# Nanobody swaps against a DUF5615 domain-containing protein

Target, a DUF5615 domain-containing protein: MFGVYFDEDSGHHAVVGAARRAGFQCLTTKEAGRRRRPDTEQLEFATEAGLVVYTCNAGDYGRLDKFWSAEGRIHAGIIVLTDQRAPVGVQLRALQNLAASVSAEEMRGRLVFLLNWA

Starting nanobody, numbered sequentially along the chain: EVQLVESGGGLVQAGGSLGLSCSASGLTVSDSIMGWYRQAPGKQREFVARIIPVNITNYADTVKGRFTISRDNAKNTVYLQMNSLKPEDTAVYYCSSFTVSLQRYWGQGTLVTVSS

Predicted structure:
Amino acid sequence: MFGVYFDEDSGHHAVVGAARRAGFQCLTTKEAGRRRRPDTEQLEFATEAGLVVYTCNAGDYGRLDKFWSAEGRIHAGIIVLTDQRAPVGVQLRALQNLAASVSAEEMRGRLVFLLNWA
Amino acid sequence: EVQLVESGGGLVQAGGSLGLSCSASGLTVSDSIMGWYRQAPGKQREFVARIIPVNITNYADTVKGRFTISRDNAKNTVYLQMNSLKPEDTAVYYCSSFTVSLQRYWGQGTLVTVSS
Repeated sequence: MFGVYFDEDSGHHAVVGAARRAGFQCLTTKEAGRRRRPDTEQLEFATEAGLVVYTCNAGDYGRLDKFWSAEGRIHAGIIVLTDQRAPVGVQLRALQNLAASVSAEEMRGRLVFLLNWA
Repeated sequence: EVQLVESGGGLVQAGGSLGLSCSASGLTVSDSIMGWYRQAPGKQREFVARIIPVNITNYADTVKGRFTISRDNAKNTVYLQMNSLKPEDTAVYYCSSFTVSLQRYWGQGTLVTVSS
């Protein structure tokens, strides 16, 4: 089961807690000491940590995904939450469904939209 | 200047155990992605284990259940406990860090030889 790196702008302390109780290894940007660092650096850090990025910022991470692919670089995976107001239970169920279907290895180089897995 | 100094390598019989340590200076291990890699003769360096902030750990499939990475933040030191060693574990083991500045550092390595 893949682990998750939650970016700063997903206001999701309850989601992180729920994911941890469900057995996901989770790291936040606050815990990593990387608040306010650029998204390109966050993706590099998450990739080195072997963690899938969890973000609400579809624009920036969509561009980074395409840029990495064009350079032949493979990140550990990106999960995009398009609706920050989605209930915690919906987000957790989607995350659990994704993890049941897609391994950490299979997440490499992929960008997925979380709520498609709800 | 960042320095990573490995110790604890040596010769051990198959089925035995060995503990490696990596003493760091010039960086804080609790803030970094710390890891162990190994390189057998004629092979590429391969990932063994990593520990990241909040003590999340990852292991290569070939060592899961046998190896344990840990750290002592007060000593600025990372450890690799290797149990149930096999001849295929024979390699030079390298400590690695990936810092908050996104820079990677390597130790000089310590040789582990596992004999039949």

All structures and outcomes here came from computation, and none was measured.

## CDR2 and CDR3

Trial 1 made the swap I56H in the starting design, the first template, and predicted binding deteriorated. In CDR2, isoleucine had rested against target Q25 and C26, at the start of a strand. Histidine kept the same partners, so the contacts did not explain the loss, though a polar ring may have suited the spot less than an aliphatic chain.

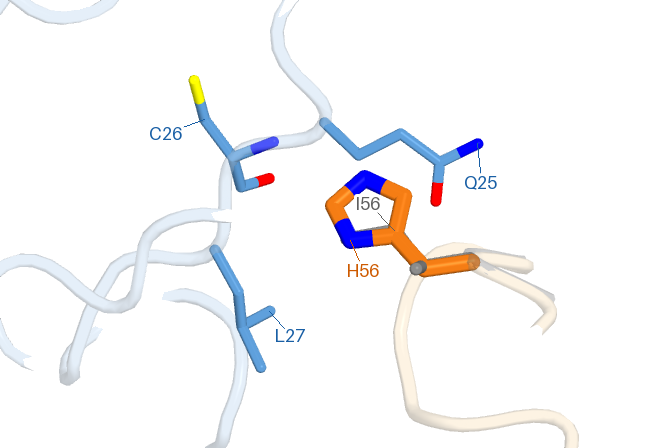
I56H beside target Q25, C26 and L27, with the old side chain gray, the new one orange and target residues blue. Only one of the repeated predictions is pictured each time, with dashes for its possible hydrogen bonds; some don't hold up in repeat predictions, and the text doesn't count them.

Trial 2 combined F98Y and L102F in CDR3, and the predicted effect on binding was negative. Y98 still lay against target E48, while position 102 kept target R34 and E41 but traded F45 for R37. The backbone hydrogen bond to target R34 moved from binder V100 to T99. The loop seemed to have shifted, though neither swap could be singled out.

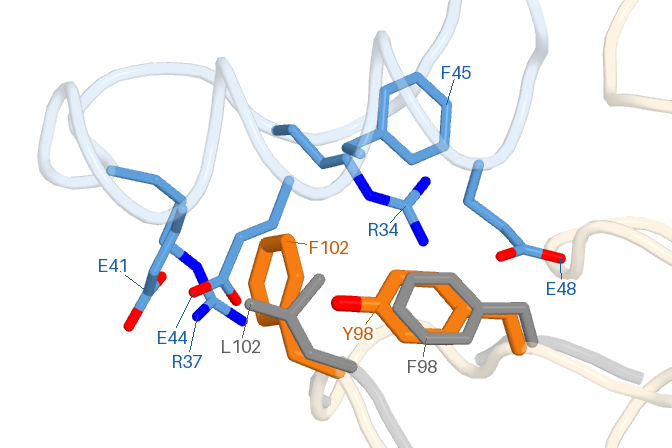
F98Y and L102F among target R34, R37, E41, F45 and E48.

## The surface around target F45 and A49

Trial 3 paired I33F in CDR1 with V54G in CDR2, a variant expected to bind far more weakly than the template. I33 had sat on the helical target residues F45, E48 and A49, and V54 on target L27 and E31. No reliable complex emerged. The ring may have crowded the first patch, or glycine may have left the second uncovered.

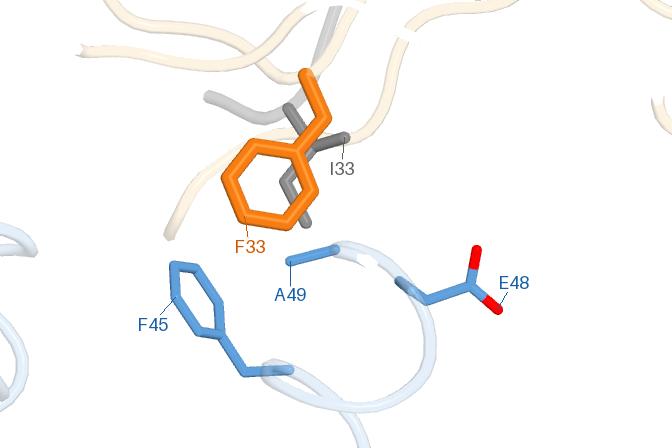
I33F beside target F45, E48 and A49.

In trial 4, what V100F did in the model was reduce binding. This CDR3 position kept its backbone hydrogen bond to target R34, and the ring added packing against target A32, R34 and F45. Extra contact did not make a better design, perhaps because accommodating the ring strained the loop.

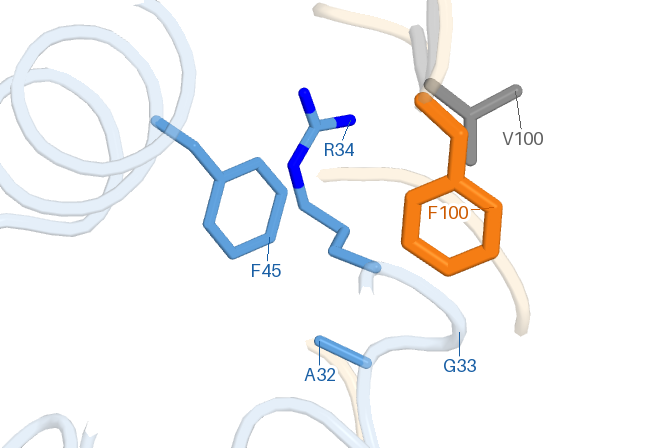
V100F beside target A32, G33, R34 and F45.

After I52V and F98W in trial 5, the binder showed a large loss in predicted affinity relative to the template. I52 in CDR2 had touched target A49 and L51, and F98 had leaned on target E48. The variant could not be placed with confidence. Tryptophan's bulk was a possible cause, but it was not tested alone.

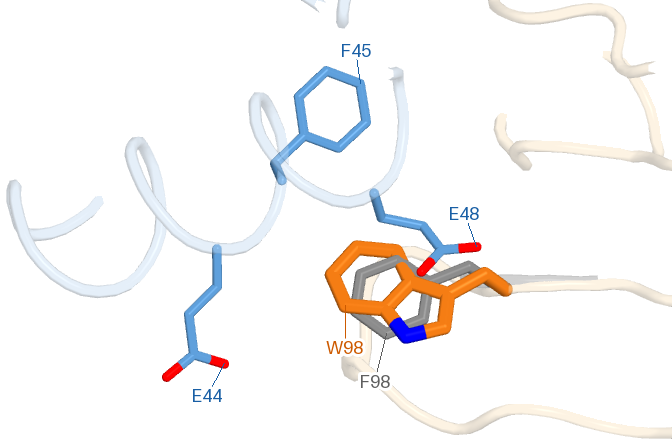
F98W beside target E44, F45 and E48.

In the model for trial 6, I33V appeared to leave the binder worse at binding the target. Valine retained target F45 and A49 but no longer reached E48. Since this swap came alone and removed just one carbon, it suggested that isoleucine's reach mattered here.

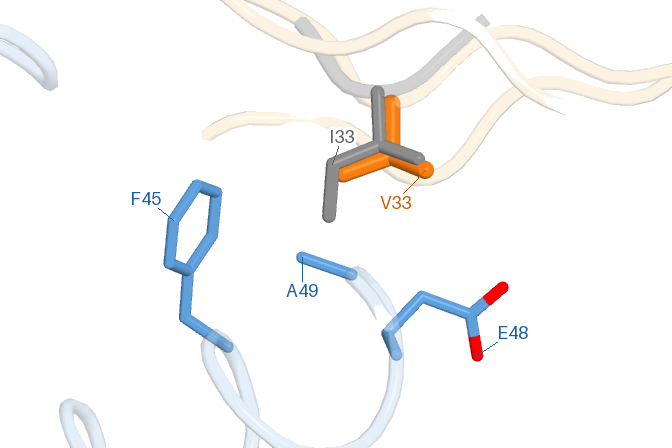
I33V beside target F45, E48 and A49.

Trial 7 joined I33G to N58Y, and predicted binding deteriorated sharply. Glycine removed the side chain that had covered target F45, E48 and A49, while tyrosine enlarged a CDR2 residue that had only grazed target A49 and G50. No dependable pose resulted. Lost packing at 33 would fit the previous trial, although tyrosine may have contributed.

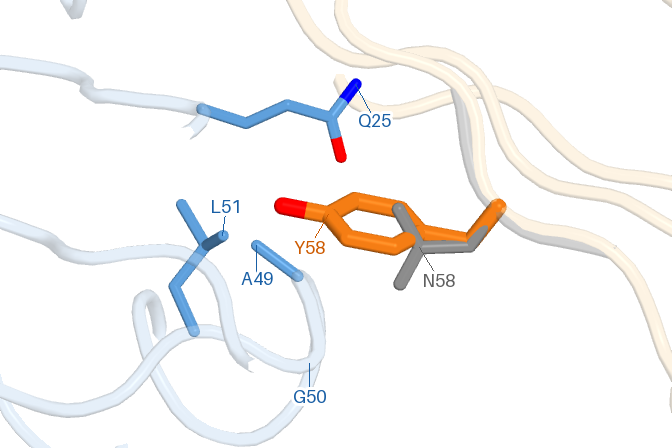
N58Y, overlaid on the template's pose, near target Q25, A49, G50 and L51.

Trial 8 introduced I33L and F98I, and the computed effect on binding was negative. Both original residues had touched target E48, and the variant's placement was too uncertain to show what replaced those contacts. Both swaps preserved hydrophobic character, so shape probably mattered at one position or both.

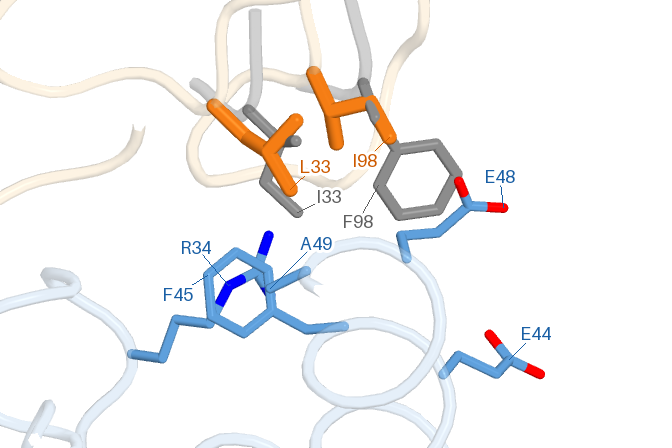
I33L and F98I near target E44, F45, E48 and A49.

## CDR2 packing and the charged target residues

The trial 9 variant, with T57D and L102F, was expected to bind on par with the template, and was not kept. T57 in CDR2 had only brushed target Q25, whereas D57 made a backbone hydrogen bond to it. Position 102 kept target R34 and E41 and exchanged F45 for E44. Binder R50 gained packing on target E48, and binder N58 bonded to the backbone of target A49. Meanwhile, binder I52, V54 and I56 lost target L51, E31 and Q25, respectively, so gains and losses may have cancelled.

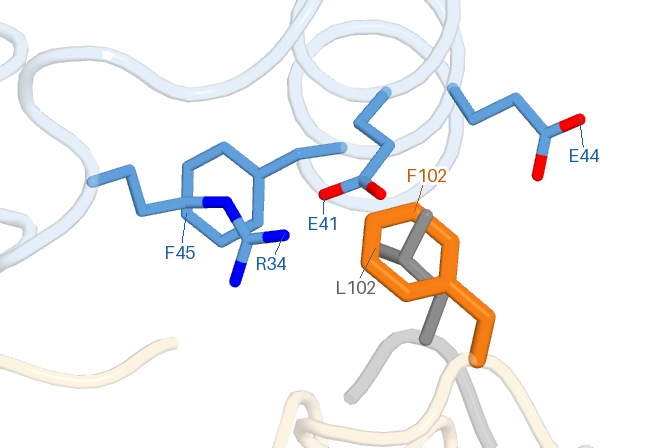
L102F beside target R34, E41, E44 and F45.

In trial 10, what I52L and S101D did was boost predicted binding, and this variant became the template. Leucine occupied the same hydrophobic patch as isoleucine, target A49 and L51. In CDR3, S101 had lacked a steady partner, whereas D101 formed a salt bridge with target R37. That charge pairing was a plausible source of the gain, although the swaps were not separated.

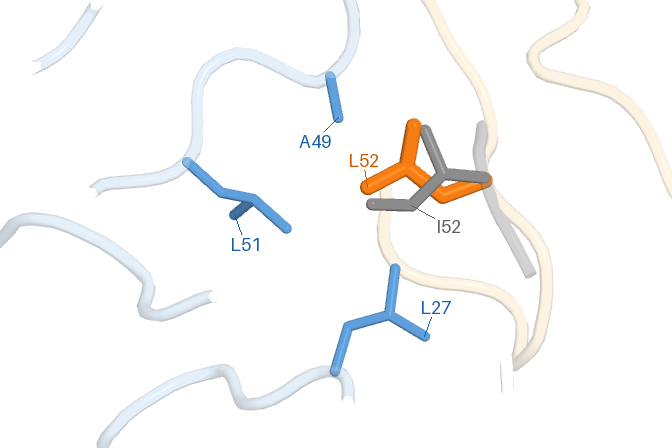
I52L beside target L27, A49 and L51.

After V54K and R104H in trial 11, computed affinity fell far below that of the new template. V54 had lain against target L27 and E31, and R104 in CDR3 had formed a salt bridge with target E48. The model found no convincing arrangement. Histidine, shorter and mostly neutral, would probably lose that bridge, and lysine may have suited target L27 poorly despite the nearby glutamate.

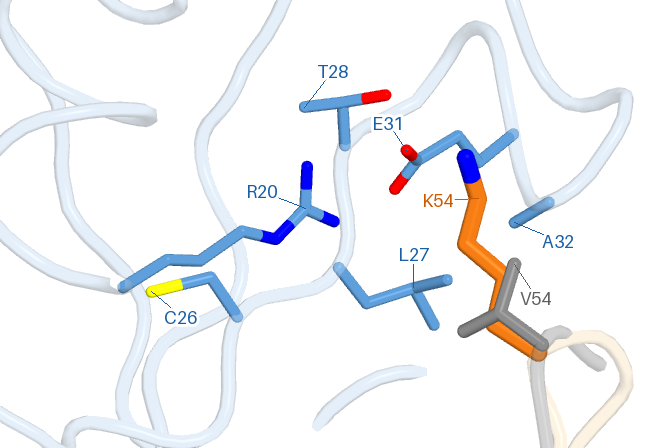
V54K, overlaid on the template's pose, near target R20, L27 and E31.

In trial 12, L52I and V100P appeared to leave the modelled binder no better or worse, so the template stayed. I52 held target A49 but lost L51. Proline preserved the backbone hydrogen bond to target R34, suggesting that this bond did not need valine's side chain. Elsewhere, binder N58 gained a hydrogen bond to the backbone of target A49, while binder framework residue Y37 lost one to target E48.

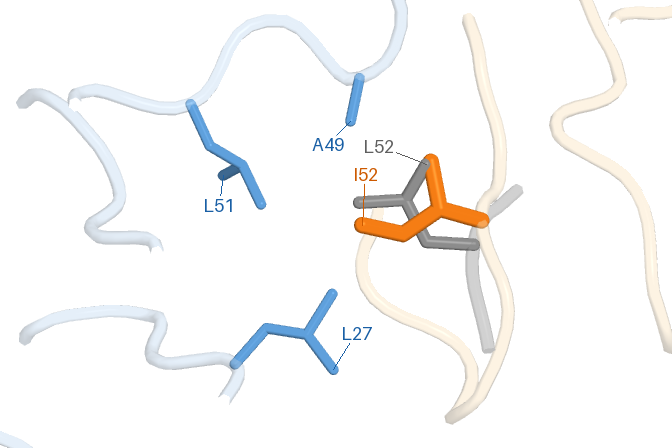
L52I beside target L27, A49 and L51.

Trial 13 brought in I33E and L102K, and predicted binding deteriorated greatly. I33 had covered target F45, E48 and A49, and in this template L102 lay along target E41 and E44. No trustworthy pose remained. Glutamate at 33 would put a negative charge on a hydrophobic patch beside target E48, and any attraction between lysine and the acidic residues apparently did not compensate.

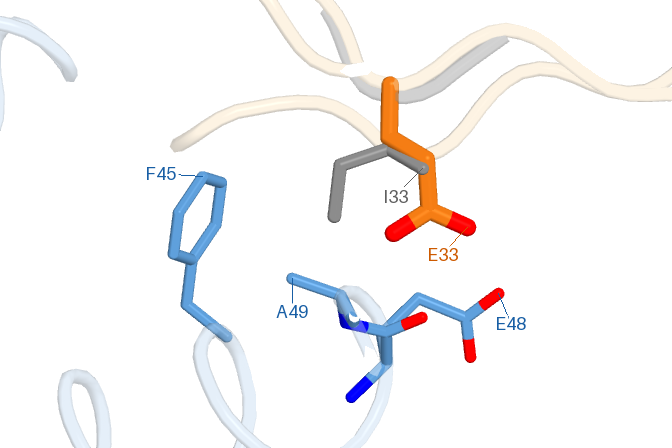
I33E, overlaid on the template's pose, near target F45, E48 and A49.

Trial 14 combined R50E and R104K, and the predicted effect on binding was strongly negative. Binder R50 in CDR2 had hydrogen-bonded to the backbone of target E48 and rested on A49, while R104 paired with the E48 side chain. The variant had no well-defined placement. Charge reversal at 50 could have repelled E48, and lysine at 104, though still positive, may have lacked arginine's reach.

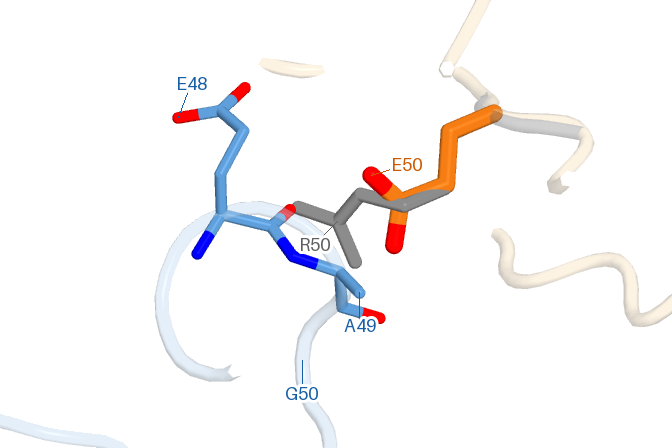
R50E, overlaid on the template's pose, near target E48, A49 and G50.

## CDR2 against target L27 and L51

The V54L variant of trial 15 was expected to bind more strongly than the template, and replaced it. Leucine met the same target residues as valine, L27 and E31, so no new partner explained the gain. The longer hydrophobic chain presumably fitted more closely against L27 and the nonpolar stem of E31.

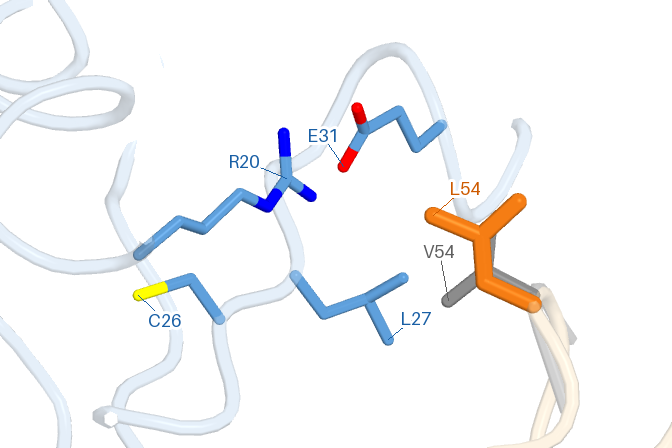
V54L beside target R20, C26, L27 and E31.

In trial 16, what S30E and L52A did was boost modelled binding, and both swaps entered the template. Position 30 in CDR1 had no stable target contact before or after. L52 had covered target A49 and L51, whereas alanine only skimmed A49. Other residues made up the ground: binder P53 and L102 gained contact with target F45, and binder I56 with target L51. A smaller residue may have let the loops settle closer, though an indirect effect of E30 could not be excluded.

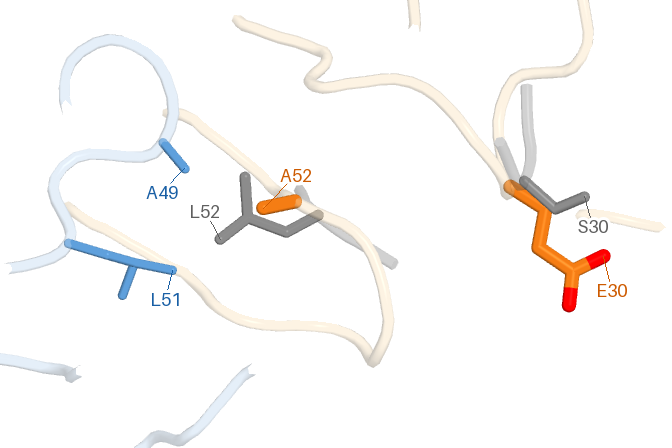
L52A and S30E, shown with target A49 and L51.

## The acidic helical face

After F98K in trial 17, the binder showed a loss in predicted affinity relative to the template. Lysine kept the contact with target E48 and added a salt bridge to target E44, while binder I56 lost target L27. The new ion pair may have been worth less than the aromatic packing it replaced.

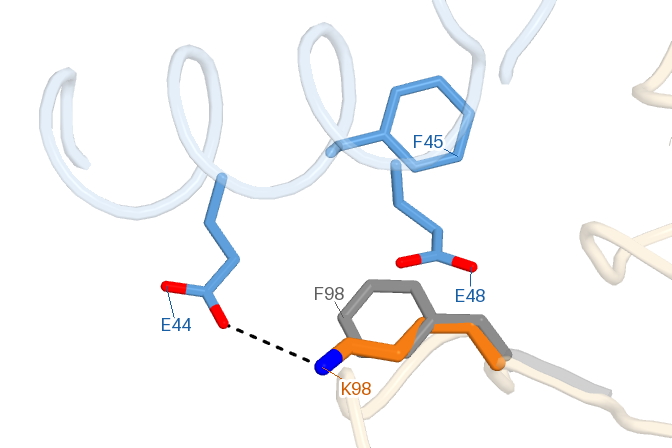
F98K beside target E44, F45 and E48.

In the model for trial 18, R50L and L102W appeared to leave the binder far worse at binding the target. R50 had engaged the backbone of target E48 and touched A49, and L102 had rested on target E41 and F45. No credible complex was obtained. Leucine could not supply arginine's side-chain hydrogen bond, and tryptophan may have been too large, but their shares of the loss were unknown.

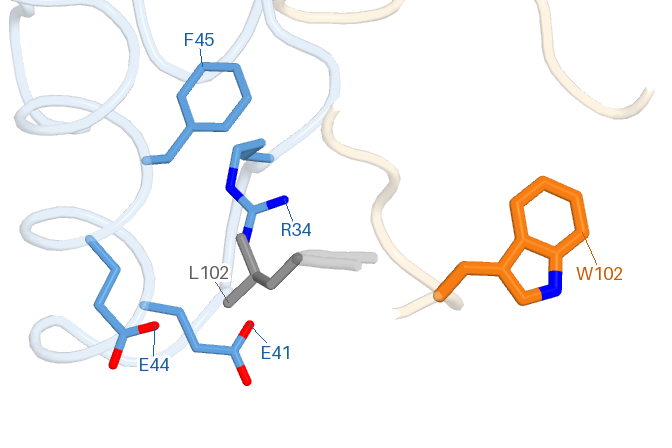
L102W, overlaid on the template's pose, near target R34, E41, E44 and F45.

## The whole interface

The best design overall came from trial 16: EVQLVESGGGLVQAGGSLGLSCSASGLTVEDSIMGWYRQAPGKQREFVARIAPLNITNYADTVKGRFTISRDNAKNTVYLQMNSLKPEDTAVYYCSSFTVDLQRYWGQGTLVTVSS

It carried S30E, I52A, V54L and S101D, had a confidently modelled interface, and was predicted to bind far better than the start.

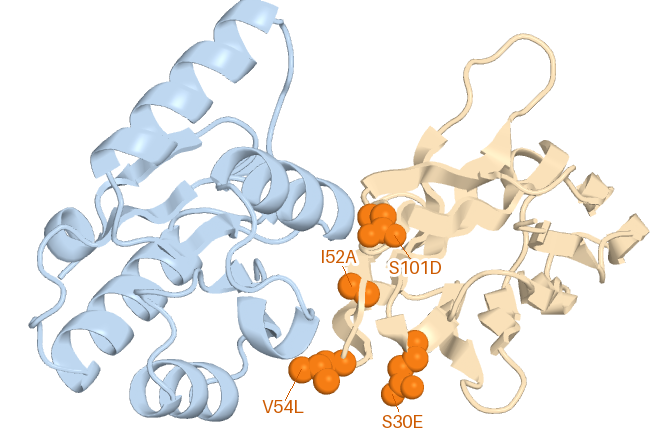
The final complex, with the target pale blue, the binder pale orange and side chains that differ from the start as orange spheres.

Around target F45, E48 and A49, the predictions favored hydrophobic packing bordered by polar bonds. Binder I33 covered that patch, with F98 and L102 alongside, while binder Y37, R50 and R104 held target E48 through hydrogen bonds and a salt bridge. Along target Q25 to L27, they favored aliphatic binder residues, leucine at 54 and isoleucine at 56, supported by P53. Alanine sufficed at 52, at least alongside E30. Binder T57 and V100 supplied backbone hydrogen bonds to target Q25 and R34. Aspartate at 101 arrived with a predicted gain, but its bridge to target R37 was not among the final contacts.

The predictions disfavored shortening I33, histidine at 56, lysine at 98 and phenylalanine at 100. Variants that replaced R50 or R104, put glycine or lysine at 54, or placed tryptophan at 98 or 102 fared far worse, though each carried a second swap. Overall, the predictions appeared to favor side chains that fitted the existing patches over those that simply added contacts.